The starting design was a 94-residue helical minibinder against the archaeal transcriptional regulator MntR, and it had no reliably predicted way of sitting on that target. All structures here were computed, and every change in binding was a model's judgment of a predicted interface, not a measurement.

Target sequence: MTSRGTEDYLEAIYELIQEKGYARAVDIARRLNVRPPSVTEMVQRLGNSGFLIYERYRGITLTEEGERVARSVLKRHNLLFDFLTLLGVDKEVAEQDACEIEHHLHPESIEAIATLLTLLRTPVGERVLEELYSIQGEGGED

Starting binder sequence: GLSKEERRRLLEAHLDELFARQKEEMKRQIEANGGDRDFALYALDWFAVQVYAKLHENRDRLSPSFIRRLEELADLAAEGVDNEDQAEEVVDEL

A model of the two together, with the target as the first chain:
């Protein structure tokens, strides 16, 4: 399993490239709420480990391996976010919890949640969700 | 010679020369690329990162005033990245 710090950085870099078309070290620092020296250290480490290339006049790009890891993390994040919001968790809370949880679950747990999410999006699952919202008392609230 | 203070001064002189060379090379490369704004922004970002890296690597061996001077240098370069229309002016100011 790739380290938590590695996954956070690769995900941030991937998302920056998707959003802006580039990833600069100052953008990464702002996105992760870390100081620039920490970004510098991690970017060098990730480059030495084969996850990214940092070029003086072209910025940061992900290698095939770096992109694979980033996509895997993002997929887990989105799965957990979708799961929590479907259960009625506020989107802002779900985003924070997804970010915290995504690095701690083993693949078996992620697969189990993914399977349940798939079931919840069938007609049977929709009936279960209607009952869930009724129990919560918030199924049609504000 | 070999005193702690002498080693500190030699390190500080080395870093001063290193960053002076890096600034001049950055200016030459930006000019060689027609002053392209995106190229200048990447160069400034890289330069700020190099200064922060040397600070992180050597902080306990540098004087407080030298550290502050390098932090100001890196912060200036980073401001040029944040204020994209000012990249050329920031490069000249460095």
């Amino acid at each position: 399993m790739t380290s938590r710090g590695t996954e956070d950085y690769l995900e941030a870099i991937y998302e920056l490239i998707q959003e802006k078309g580039y990833a600069r070290a100052v953008d990464i620092a702002r996105r992760l709420n870390v100081r620039p020296p920490s970004v510098t250290e991690m970017v060098q480490r990730l480059g030495n480990s084969g996850f990214l290339i940092y070029e003086r006049y072209r910025g940061i790009t992900l290698t095939e391996e770096g992109e694979r890891v980033a996509r895997s993390v993002l997929k887990r994040h989105n799965l957990l976010f979708d799961f929590l919001t479907l259960l009625g968790v506020d989107k802002e809370v779900a985003e924070q919890d997804a970010c915290e949880i995504e690095h701690h679950l083993h693949p078996e747990s992620i697969e189990a949640i993914a399977t349940l999410l798939t079931l919840l999006r069938t007609p049977v699952g929709e009936r279960v969700l209607e009952e869930l919202y009724s129990i919560q008392g918030e199924g049609g609230e504000d | 010679g070999l005193s702690k203070e002498e080693r500190r001064r030699l390190l500080e002189a080395h870093l001063d020369e290193l960053f002076a060379r890096q600034k001049e090379e950055m200016k030459r490369q930006i000019e060689a690329n027609g002053g392209d704004r995106d190229f200048a922004l990447y160069a400034l970002d890289w330069f700020a990162v190099q200064v922060y890296a040397k600070l992180h690597e050597n902080r306990d061996r540098l004087s407080p005033s030298f550290i502050r001077r390098l932090e100001e240098l890196a912060d200036l370069a980073a401001e040029g990245v944040d204020n994209e229309d000012q990249a050329e002016e920031v490069v000249d100011e460095l």

The first variant put methionine in place of Leu41 and asparagine in place of His56, both in the binder's second helix, and was predicted to be very helpful. The binder now took a defined position, with Asn56 hydrogen bonding to the backbone of target Pro37 and Met41 just grazing target Arg24. Asparagine's short amide suits an exposed backbone carbonyl, but the mutations came together, so neither could take sole credit. This became the working design.

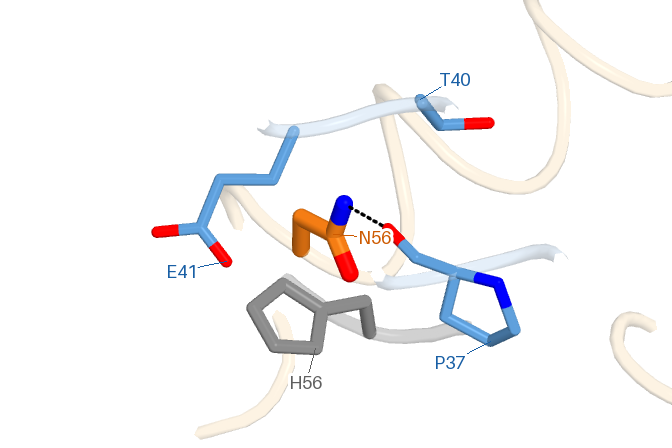
Asparagine in place of binder His56 near target Pro37, Thr40 and Glu41, with the old side chain gray, the new one orange and target residues blue. These views use one predicted model apiece and draw its polar contacts as dashes; the text follows the consensus of the predictions, so the two can differ.

Glutamate in place of Ala43 with lysine in place of Asp45, on the same helix, was predicted to be very harmful. Ala43 had rested against target Tyr57. Asp45 had nestled against target Arg24 and Ala25, hydrogen bonding to Tyr54 and the backbone of Ala25 and Val26. The variant had no dependable placement. A carboxylate can accept hydrogen bonds from backbone amides and lysine cannot, a plausible cause, though glutamate may also have crowded Tyr57.

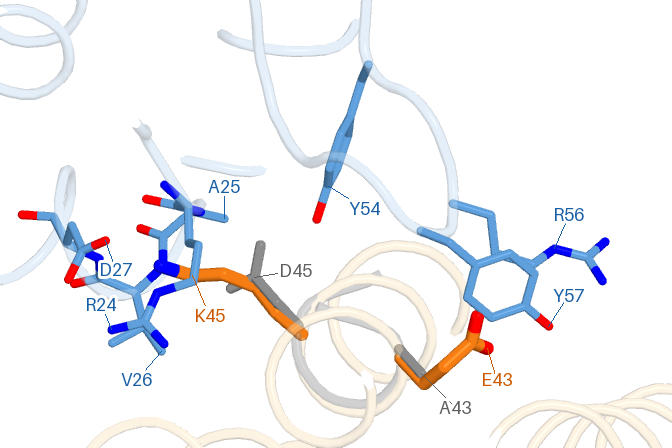
Lysine in place of Asp45 and glutamate in place of Ala43, overlaid on the earlier pose near target Arg24, Ala25, Val26, Tyr54 and Tyr57.

A large predicted harm followed from alanine in place of Tyr42 and glutamate in place of Tyr52. In the second helix, Tyr42 had spread across target Tyr22, Arg24, Tyr57, Arg58 and Gly59, while Tyr52 covered target Pro36, Pro37 and Thr40. Without these rings the model could not settle the binder, probably because so much packing surface was gone.

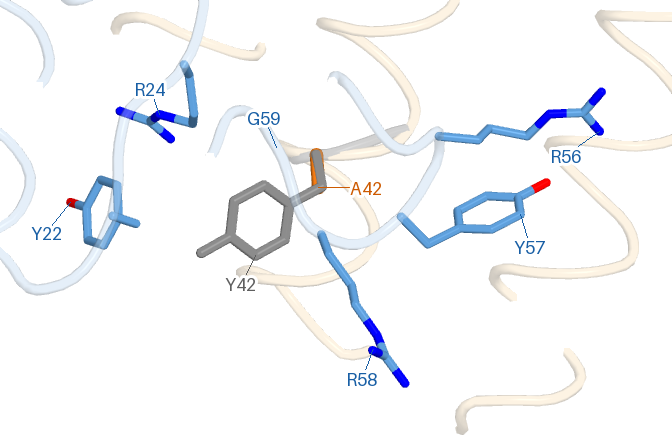
Alanine in place of Tyr42, overlaid on the earlier pose among target Tyr22, Arg24, Tyr57, Arg58 and Gly59.

Alanine in place of Met26, in the first helix, together with serine in place of Tyr52 was predicted to be severely harmful. Met26 had only brushed target Tyr57, whereas Tyr52 had lain over target Pro36, Pro37 and Thr40. No convincing complex remained. Aromatic faces pack well against proline, making serine the likelier culprit, although this pair could not establish that.

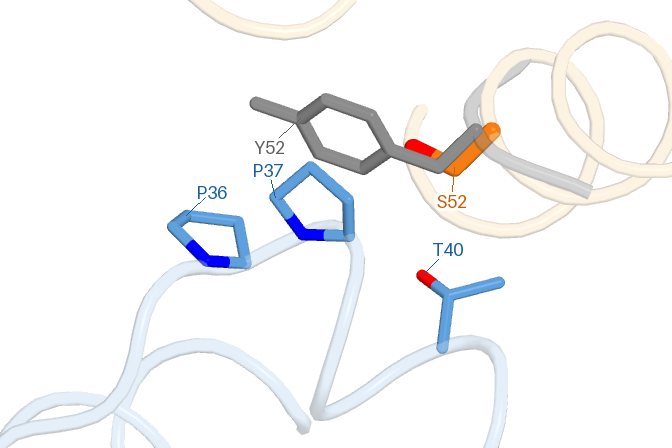
Serine in place of Tyr52, overlaid on the earlier pose beside target Pro36, Pro37 and Thr40.

On its own, arginine in place of Asn56 was predicted to be harmful. The hydrogen bond to the backbone of target Pro37 gave way to packing against target Glu41, with no salt bridge despite the opposite charges. Binder Asp45 and Trp46 also lost backbone hydrogen bonds with target Tyr54, suggesting that the longer side chain shifted the second helix. Asn56 stayed.

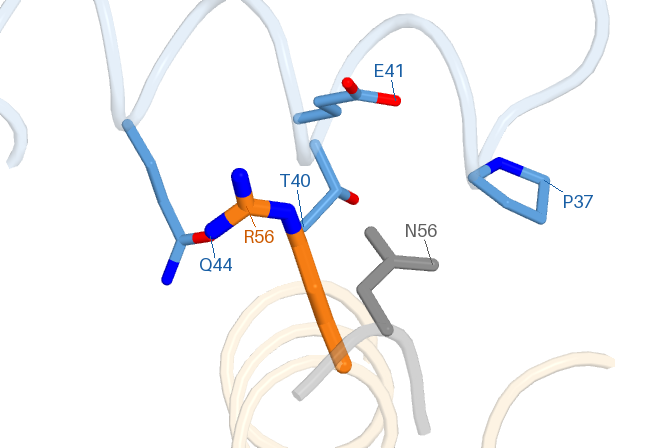
Arginine in place of Asn56 near target Pro37, Thr40, Glu41 and Gln44.

The variant with lysine in place of Ala43 and phenylalanine in place of Tyr52 came out as very harmful in the prediction. It had no trustworthy position on the target. Lysine may have been too large where alanine had met target Tyr57. Phenylalanine kept a ring for the target's prolines, but a cost from losing the hydroxyl could not be excluded.

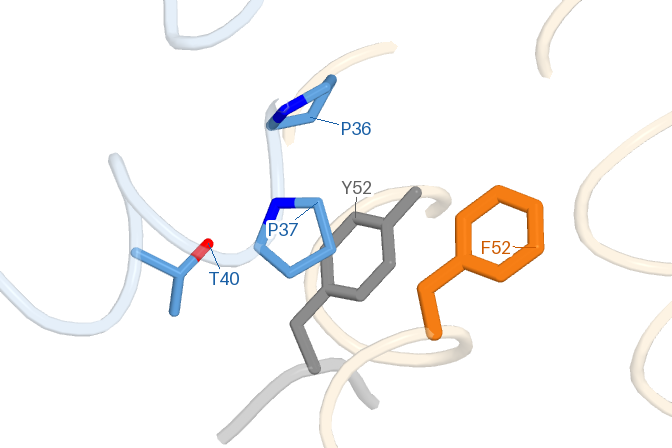
Phenylalanine in place of Tyr52 beside target Pro36, Pro37 and Thr40.

In the third helix, alanine in place of Val81 was predicted to be helpful. Valine had leaned on target Arg24 and Val26. Alanine kept the Val26 contact and made a backbone hydrogen bond with Arg24, perhaps because a smaller side chain allowed a closer approach to the main chain. Ala81 joined Met41 and Asn56 in the working design.

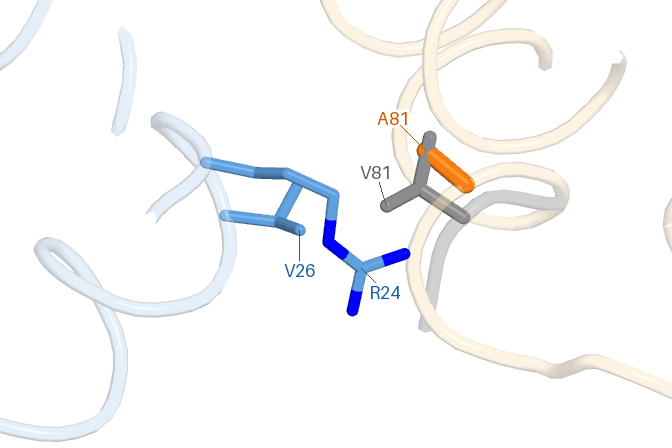
Alanine in place of Val81 next to target Arg24 and Val26.

Combining phenylalanine in place of Trp46 with arginine in place of Asn56 was predicted to be strongly harmful. Trp46, midway along the second helix, had pressed against target Tyr54 and Arg56 and made a backbone hydrogen bond with Tyr54. The binder's placement now became uncertain. Since arginine alone had done less damage, albeit before Ala81 was added, the smaller ring probably contributed.

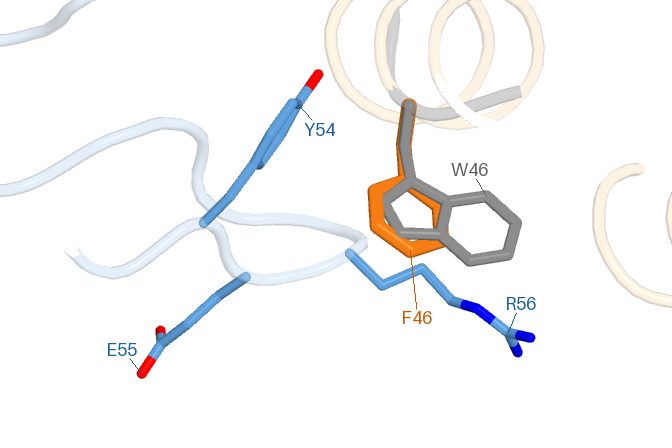
Phenylalanine in place of Trp46, overlaid on the earlier pose near target Tyr54, Glu55 and Arg56.

Alanine in place of Gln29, in the first helix, was a helpful mutation by the model's prediction. Both residues touched target Tyr57, and the differences lay elsewhere. Binder Glu25 gained a salt bridge with target Arg56, Met26 gained a backbone hydrogen bond with target Tyr57, and Trp46 reached that tyrosine too, while Val49 lost contact with target Thr40. Trimming the glutamine seemingly let the binder settle around this target loop. Ala29 was carried forward.

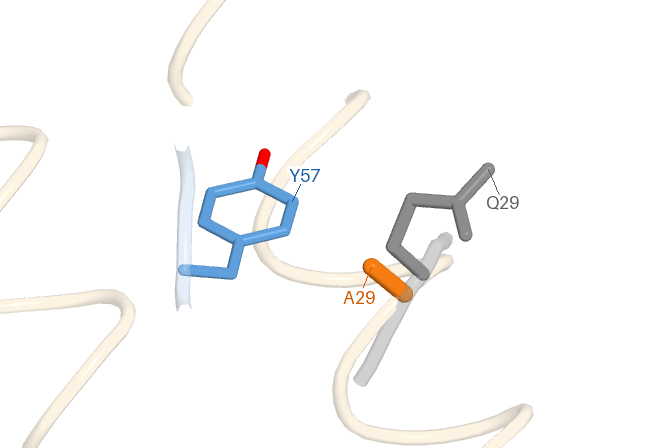
Alanine in place of Gln29 beside target Tyr57.

Valine in place of Tyr52, with nothing else changed, was predicted to be very harmful. Valine still touched target Pro36, Pro37 and Thr40, so the contact partners did not explain the drop. A small branched side chain may simply have covered that patch less well than tyrosine.

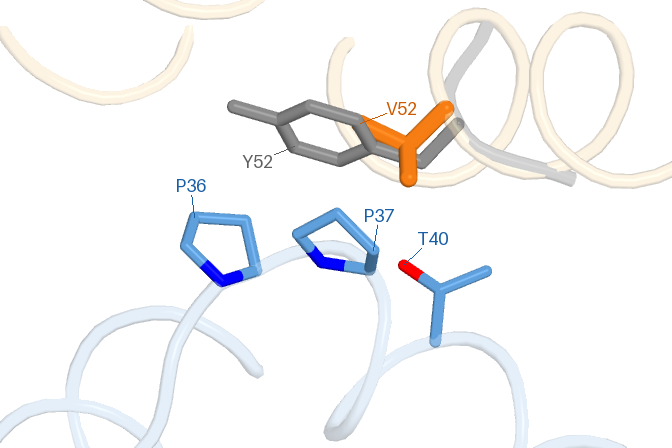
Valine in place of Tyr52 near target Pro36, Pro37 and Thr40.

With leucine in place of both Phe39 and Trp46 in the second helix, the predicted effect was severely harmful. Both rings had lain against target Tyr57, and Trp46 also against target Tyr54 and Arg56. The variant found no reliable fit, suggesting that hydrophobic character could not replace a broad aromatic face at one or both positions.

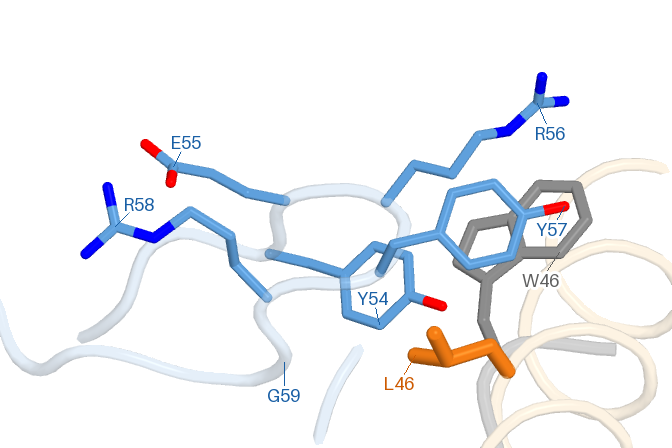
Leucine in place of Trp46 alongside the target stretch from Tyr54 to Gly59.

Aspartate in place of Phe39 plus phenylalanine in place of Asp45 was predicted to be very harmful. No clear binding arrangement survived. One mutation put a charge where a ring had met target Tyr57, and the other put a bulky ring where a carboxylate had bonded to the target backbone. Either could have been enough.

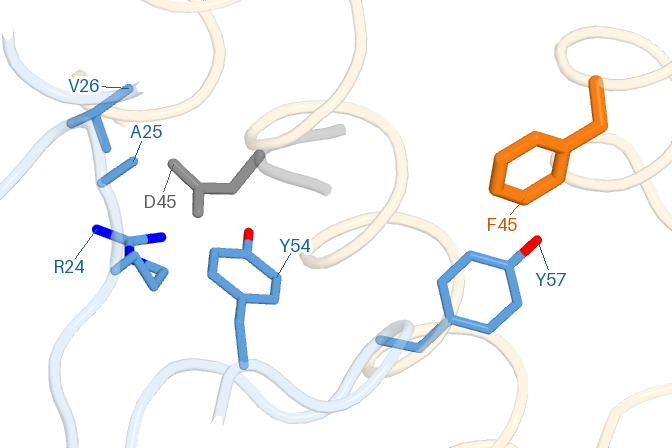
Phenylalanine in place of Asp45, overlaid on the earlier pose near target Arg24, Ala25, Val26, Tyr54 and Tyr57.

Pairing phenylalanine in place of Asp45 with valine in place of Trp46 was also predicted to do great harm. These neighbors had jointly held target Tyr54, and without them the model could not place the binder with confidence. Polar anchoring and aromatic packing were presumably lost together.

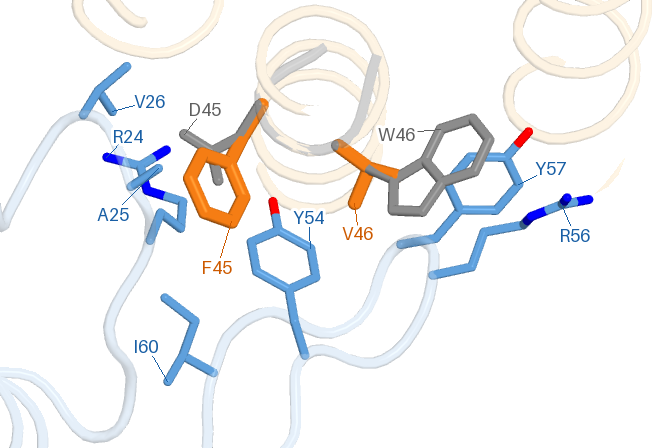
Phenylalanine in place of Asp45 and valine in place of Trp46, overlaid on the earlier pose near target Arg24, Ala25, Val26, Tyr54, Arg56 and Tyr57.

Valine back in place of Ala81, with arginine in place of neighboring Asp82, was predicted to be harmless, leaving things about level. Valine traded the backbone hydrogen bond with target Arg24 for packing. Arginine still touched target Val26, but lost both aspartate's salt bridge with target Arg30 and its unfavorable closeness to target Asp27. Gains and losses may have canceled, and neither mutation was kept.

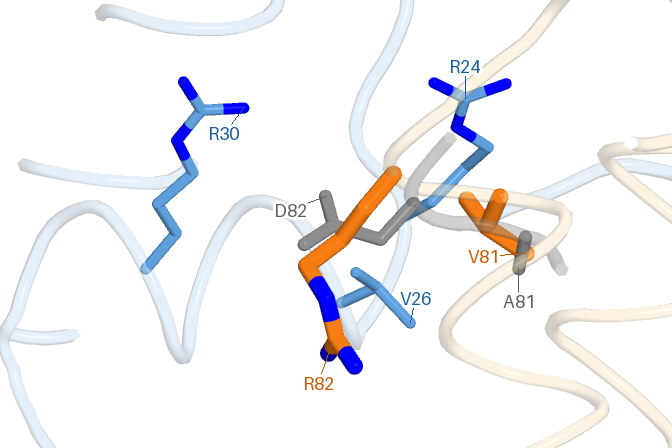
Arginine in place of Asp82 and valine in place of Ala81 near target Arg24, Val26 and Arg30.

Aspartate in place of Ala81 was harmful according to the prediction. It formed a salt bridge with target Arg24 but gave up the backbone hydrogen bond there and the contact with target Val26. Binder Asp82 came away from target Val26 and Asp27, and Met26 lost its backbone hydrogen bond with target Tyr57. The new charge pair apparently did not repay the loss of alanine's close fit.

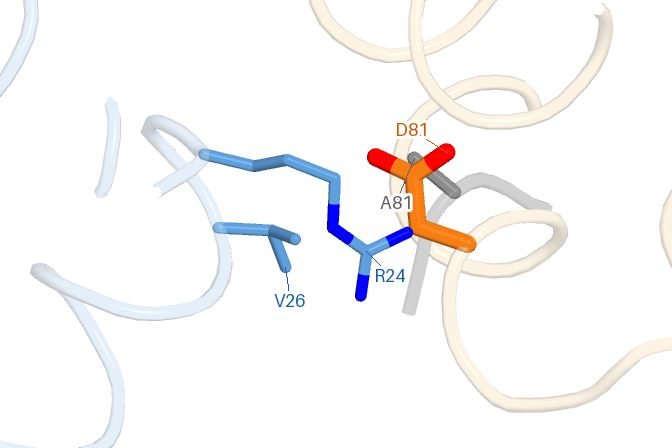
Aspartate in place of Ala81 beside target Arg24 and Val26.

Glutamine in place of Met26 with tryptophan in place of Tyr42 was predicted to be harmful. Gln26 only skimmed target Arg56 and Tyr57, without the earlier backbone hydrogen bond. Trp42 retained target Tyr22, Arg24 and Tyr57 but no longer reached Arg58 or Gly59. Binder Trp46 also slipped off target Tyr57, although binder Gln22 gained a backbone hydrogen bond with target Arg56. The loop seemed less snugly held, through either mutation or both.

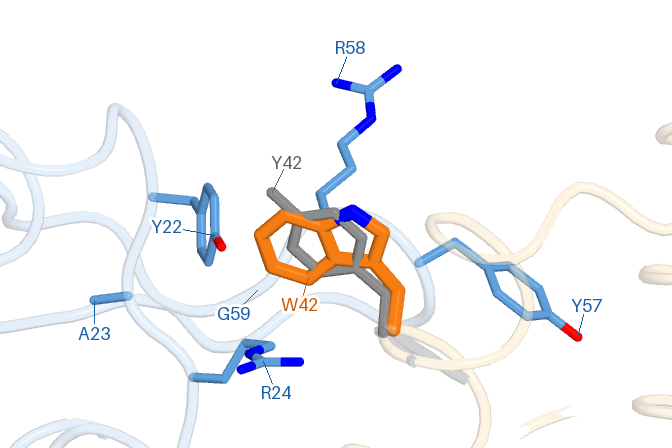
Tryptophan in place of Tyr42 among target Tyr22, Arg24, Tyr57, Arg58 and Gly59.

The best design overall was the working design carrying Ala29, Met41, Asn56 and Ala81. It had a confidently modelled interface and was predicted to bind far better than the start.

Final binder sequence: GLSKEERRRLLEAHLDELFARQKEEMKRAIEANGGDRDFAMYALDWFAVQVYAKLNENRDRLSPSFIRRLEELADLAAEGADNEDQAEEVVDEL

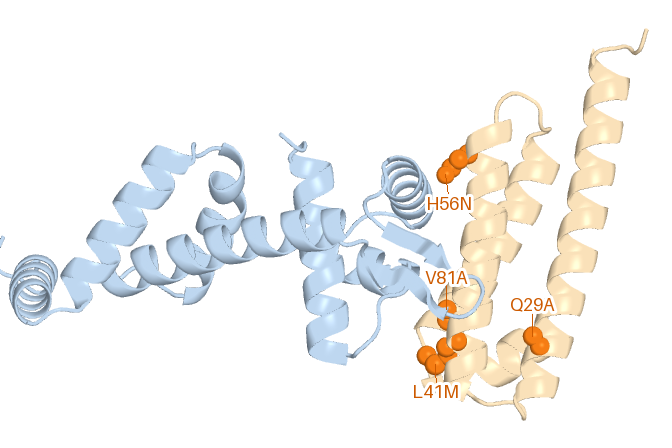
The whole final complex, with the target pale blue, the binder pale orange and side chains that differ from the start as orange spheres.

Against this target, the predictions favored an interface carried mainly by the binder's second helix. It offered a short carboxylate, Asp45, to target Tyr54 and the backbone of Ala25 and Val26. It surrounded target Tyr57 with aromatic Phe39, Tyr42 and Trp46 and small Ala43, though these positions, like Asp45, were only changed in pairs. Single mutations gave firmer support for tyrosine at binder position 52, over the target's prolines, and for asparagine rather than arginine at 56, by the Pro37 backbone.

On the flanking helices, the predictions favored alanine at 29 and 81, where less bulk apparently allowed backbone hydrogen bonds to form, with binder Glu25 and Asp82 pairing with target Arg56 and Arg30. They disfavored variants that replaced the central aromatics or Asp45, put a long charged side chain at 43, or gained a salt bridge at 81 at the expense of close fit.